Antibody Fv design against a Flavobacterium RlpA-like protein

The target is an RlpA-like protein double-psi beta-barrel domain-containing protein from Flavobacterium.

Target sequence: MRSWQCVLACSLALLLFGCGASKSKQNLLKSQAEISFYADSFEGKRTASGSTFRQREKTAAHRTLAFGTKLKVVNTKNGKSVVVTITDRGPSKKSRELDLSKSAFLEIAESTSIGILKAEIYIIN

Starting Fv, numbered sequentially along each chain: VH: QVQLQESGPGLVKPSETLSLTCSVSGGSLSDQLWTWIRQPPGKGLEWVGYIEDDGYSEYNPSLKSRITISVAPSKNHFSLELTSMTAADTAVYYCARLNYFFGGYGHYWGQGTLVTVSS VL: DIVMTQSPVSLPVTPGEPASISCNSSQSLLKENNGGLVDWYLQKPGQSPKLMIYLISKRSFGVPDRFSGSGSGTDFTLKISRVEAEDVGVYYCMQDLEDPVTFGPGTRVDIK

All structures here are computed, as is every verdict on whether binding rises, falls or holds; nothing is measured.

1. VL N33Y is predicted to be harmless but no improvement, so the starting design stays. In CDR-L1, either residue makes a backbone-to-backbone hydrogen bond with target A66 and rests against target I123. Tyrosine adds a hydrogen bond to target N27, to no evident benefit.

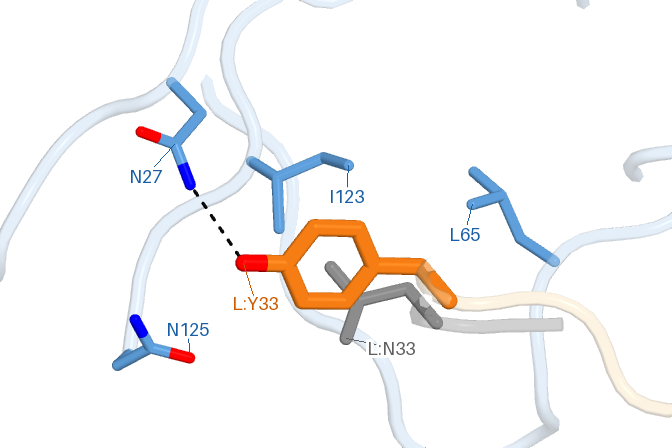
VL N33Y is shown with target N27, L65 and I123, with the old side chain gray, the new one orange and target residues blue. The close-ups each come from a single predicted structure, whose polar contacts are dashed; some don't hold up in repeat predictions, and the text doesn't count them.

2. VL G35N leaves predicted binding about the same and is not kept. This CDR-L1 position bonds to target T64 from backbone to backbone, which asparagine does just as glycine did. Its new side-chain contact with target A66 appears to add little.

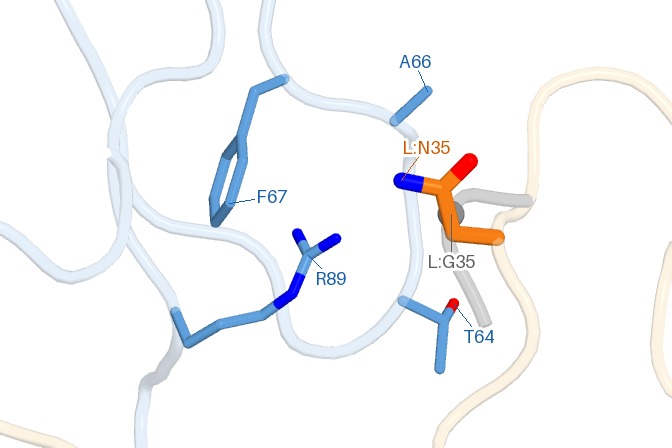
VL G35N is shown with target T64, A66, F67 and R89.

3. VL N34R + VL L55D is a predicted gain and becomes the best design so far. In CDR-L1, VL N34 only grazes target T64 and A66, whereas arginine hydrogen-bonds to T64 and lies along target T64 and L65. In CDR-L2, leucine's packing against target F67 and R89 gives way to a salt bridge between aspartate and R89. Nearby, VL Y54 gains a hydrogen bond to the target A48 backbone, although VL D96 loses its salt bridge with target K94. Charge pairing and longer reach are both plausible causes, and neither replacement can be credited alone.

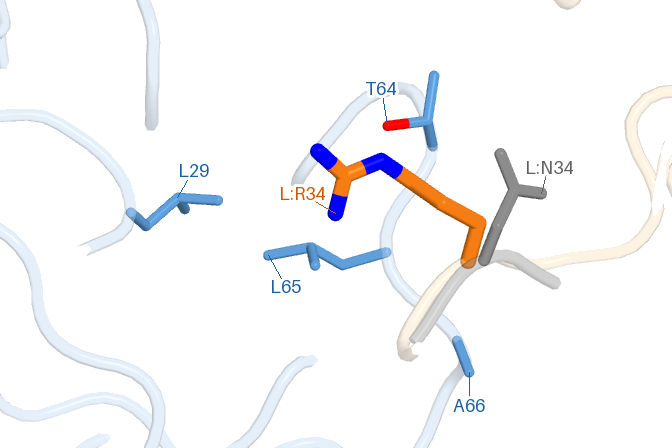
VL N34R is shown with target T64, L65 and A66.

4. VH L33V + VL G35F gives a large predicted loss and is dropped. In CDR-H1, the shorter valine touches target S92 and K93 instead of S92 and K94. VL F35 keeps the backbone bond to target T64 and adds contact with target A66, while VH F102 loses touch with target Y38. Reduced reach toward target K94 or a bulky ring in place of glycine could be responsible.

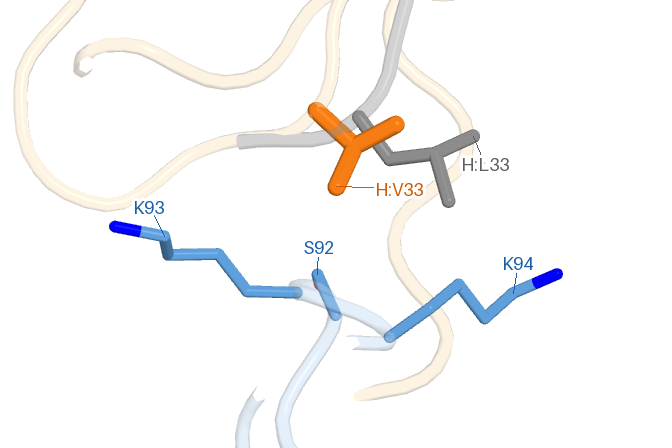
VH L33V is shown with target S92, K93 and K94.

5. With VH F101H, predicted binding is essentially unchanged, and phenylalanine stays. Both rings, in CDR-H3, lie against target R89, G90 and P91. Histidine exchanges contact with target A61 for Y38 and hydrogen-bonds to target D99 and the R89 backbone. Those bonds may only repay the cost of taking a polar ring out of water.

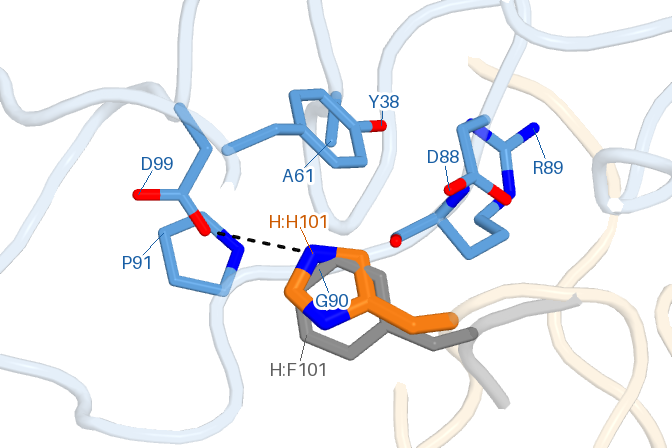
VH F101H is shown with target Y38, R89, G90, P91 and D99.

6. VH Y100L is predicted to be helpful and is carried forward. Tyrosine and leucine both pack against target R89 from CDR-H3, so the direct contact does not explain the gain. The neighboring VH F101, however, leaves target G90 and P91 and meets target F42. A smaller, nonaromatic side chain may let the loop settle into a better position.

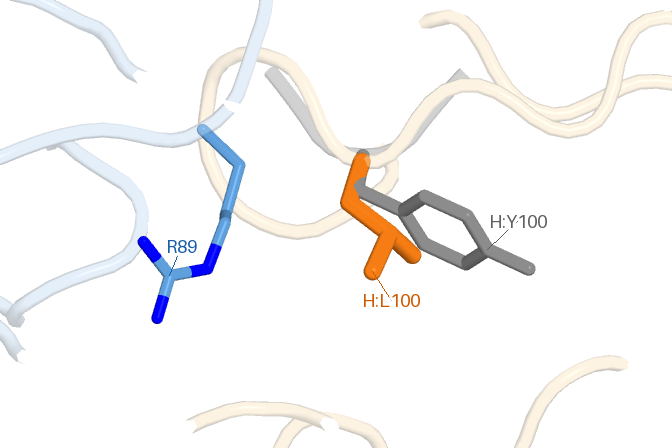
VH Y100L is shown with target R89.

7. VH L33M + VL Y54V is a poorer predicted binder than the best design so far and is set aside. Methionine still packs on target K94 and now bonds backbone to backbone with target S92. At framework position VL 54, tyrosine packs on target A48 and hydrogen-bonds to its backbone, while valine makes no lasting contact. The salt bridge from VH D54 to target K93 and the contact of VH F101 with target F42 also disappear. Losing the tyrosine is a plausible cause, but it is not isolated.

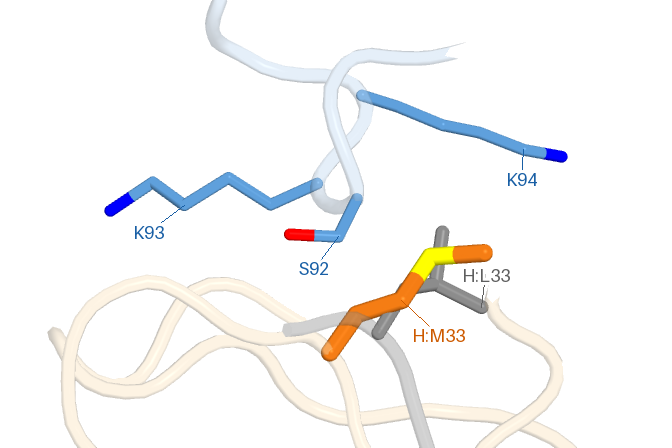
VH L33M is shown with target S92, K93 and K94.

8. VH F102T + VL N33M makes predicted binding far weaker, and neither is kept. In CDR-H3, VH F102 had occupied a broad patch of target Y38, F42, K45, R46, T47 and F53, while VL N33 met target A66 and I123. The new complex cannot be placed reliably, so its contacts are unknown. Threonine may be too small and polar for that patch, though a role for methionine cannot be excluded.

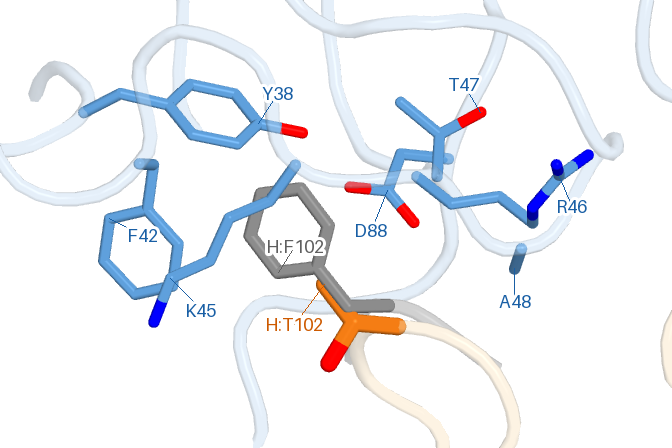
VH F102T is shown with target Y38, F42, K45, R46 and T47.

9. VH L100F is expected to hurt badly, so leucine remains. Phenylalanine also packs on target R89, but VH F101 moves off target F42 and back to G90 and P91, and VH F102 loses target F53. A new hydrogen bond from VH N99 to target S92 does not compensate. Both aromatic residues tried at VH 100 accompany this placement of VH F101, suggesting that the position matters through the shape of CDR-H3.

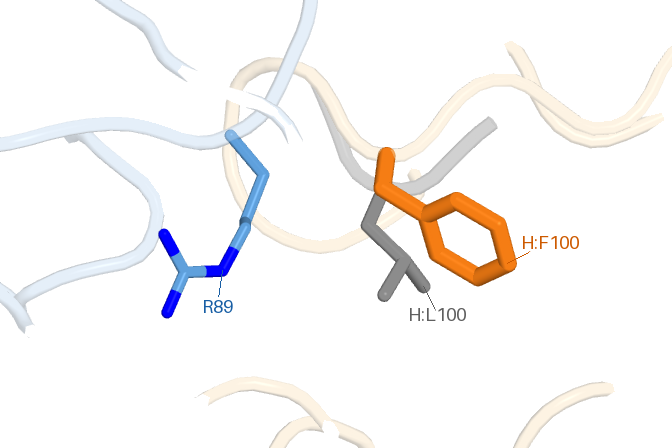
VH L100F is shown with target R89.

10. VH L33I brings neither a predicted gain nor a loss and is not adopted. Isoleucine preserves leucine's packing on target S92 and K94 and also touches K93. An aliphatic side chain of this size seems sufficient, with either branching pattern.

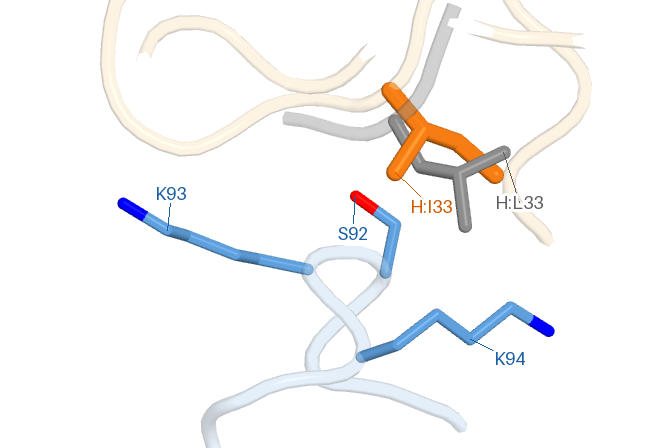
VH L33I is shown with target S92, K93 and K94.

11. VL R34H is predicted to be neutral, and arginine stays. In the best design so far, arginine rests on target T64 and L65 without its earlier hydrogen bond. Histidine keeps that packing and hydrogen-bonds to both the side chain and backbone of T64. Since histidine is mostly uncharged, a full positive charge is probably unnecessary here.

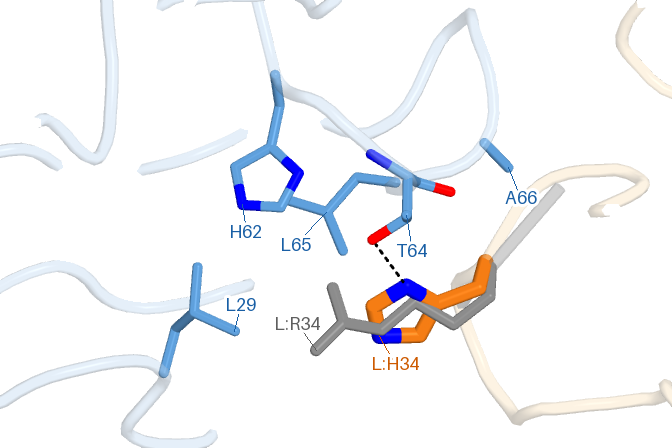
VL R34H is shown with target H62, T64, L65 and A66.

12. VH Y105Q + VL Y54M is predicted to be very harmful and is discarded. In CDR-H3, VH Y105 only brushes target K45, and glutamine is similarly distant from target K45 and R46. VL M54 packs on target A48 and R89 but has no hydroxyl to bond with the A48 backbone. Both candidates that remove VL Y54 fare worse, which hints that this bond matters, although each carries a second replacement.

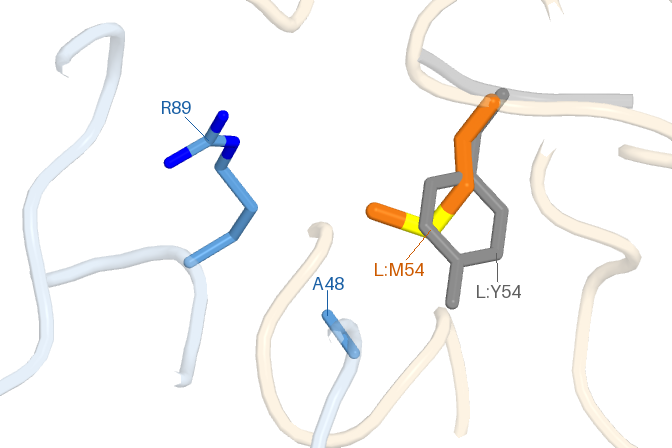
VL Y54M is shown with target A48 and R89.

13. VH F102L + VL R34K is a better predicted binder and takes over as the best design so far. Leucine gives up target Y38, R46 and F53 but retains F42, K45, T47 and the backbone hydrogen bond to target D88. VH Y105 now packs on target F42 and K45, perhaps because the smaller leucine leaves it room. VL K34 hydrogen-bonds to target T64 and rests against it, letting go of L65. Either replacement, or both, could account for the gain.

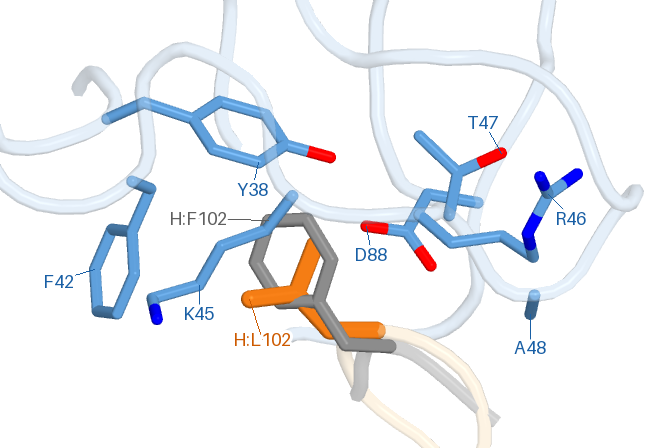
VH F102L is shown with target F42, K45, T47 and D88.

14. VH D54K + VL D55I produces a steep predicted loss and is not retained. In CDR-H2, a salt bridge with target K93 becomes a close approach of two positive charges. VL I55 still touches target R89 but cannot pair with its charge, and it loses target F67. The bond from VL Y54 to target A48 goes too. Removing acidic partners from a basic surface is the likely cause, though each replacement's share is unknown.

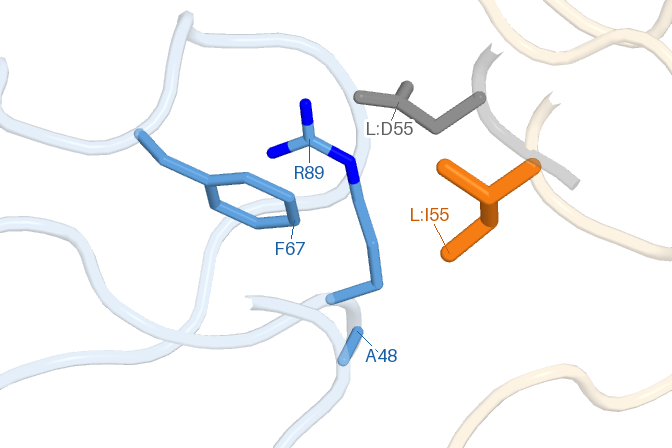
VL D55I is shown with target A48, F67 and R89.

15. For VL N33I + VL K34W, predicted binding is weaker, and both are left behind. Isoleucine keeps the backbone bond to target A66 but packs on L65 instead of I123. Tryptophan covers target T64 and L65 without lysine's hydrogen bond, and VH Y105 loses target F42. The missing bond is at best a partial explanation, since arginine without it matched histidine with it. Added hydrophobic bulk may fit this stretch of CDR-L1 poorly.

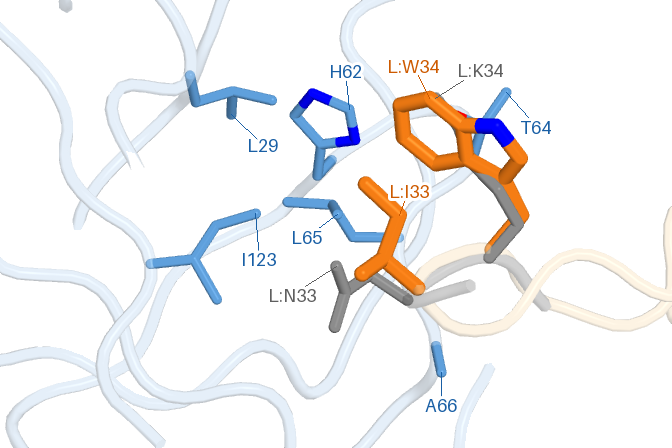
VL N33I + VL K34W is shown with target T64, L65, A66 and I123.

16. VH Y105Q, this time alone, is expected to hurt and is not kept. Tyrosine packs on target F42 and K45, whereas glutamine only skims target R46, and VH L102 also loses target T47. The ring probably supplies a flat surface against the target's phenylalanine and the carbon chain of its lysine, and it may help seat VH L102.

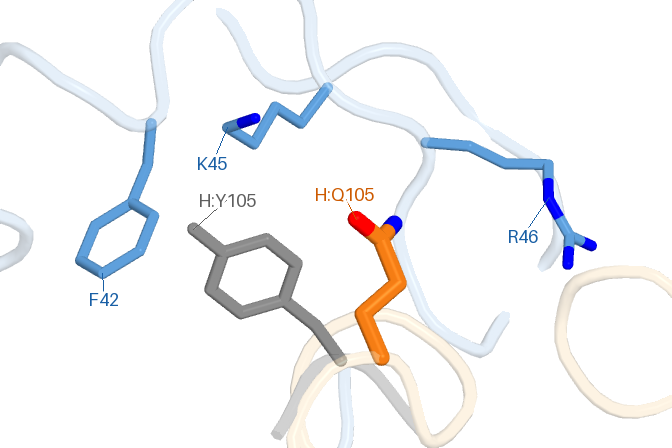
VH Y105Q is shown with target F42, K45 and R46.

The overall best design is candidate 13, which carries VH Y100L + VH F102L + VL N34K + VL L55D. It is a far better predicted binder than the start, and its interface is modelled with confidence.

Final Fv: VH: QVQLQESGPGLVKPSETLSLTCSVSGGSLSDQLWTWIRQPPGKGLEWVGYIEDDGYSEYNPSLKSRITISVAPSKNHFSLELTSMTAADTAVYYCARLNLFLGGYGHYWGQGTLVTVSS VL: DIVMTQSPVSLPVTPGEPASISCNSSQSLLKENKGGLVDWYLQKPGQSPKLMIYDISKRSFGVPDRFSGSGSGTDFTLKISRVEAEDVGVYYCMQDLEDPVTFGPGTRVDIK

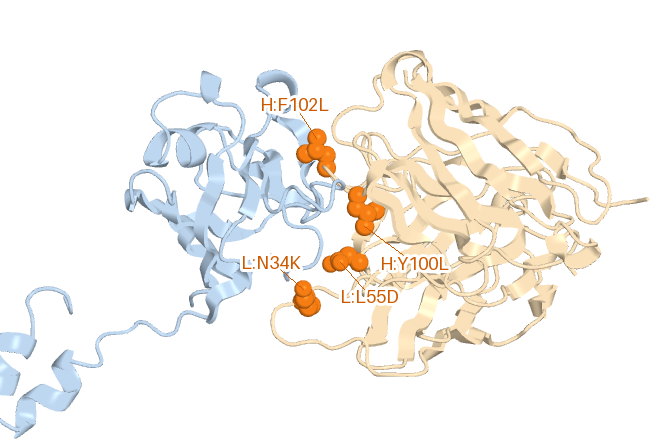
The final complex is shown with the target pale blue, the binder pale orange and side chains that differ from the start as orange spheres.

The predictions favor a binder that meets the target's basic loops with acidic side chains. VL D55 pairs with target R89, VH D53 and D54 with target K93, VL D99 with target K94, and VH D31 with target R96; of these, only VL 55 and VH 54 were varied. Beside them, leucine or isoleucine at VH 33 suits target S92 and K94.

Around target Y38, F42, K45 and T47, the favored CDR-H3 combines leucines at VH 100 and 102 with rings at VH 101 and 105. The clearest evidence, from single replacements, is for leucine over an aromatic residue at VH 100 and tyrosine over glutamine at VH 105. On the light chain, the models favor keeping VL Y54 against target A48, the backbone bonds from VL 33 and 35 to target A66 and T64, and a polar residue at VL 34 that reaches T64.

Paired replacements suggest, less firmly, avoiding a positive charge facing target K93, a small polar residue at VH 102, and bulky hydrophobic residues at VL 34 and 35. Extra hydrogen bonds do not by themselves bring a predicted gain.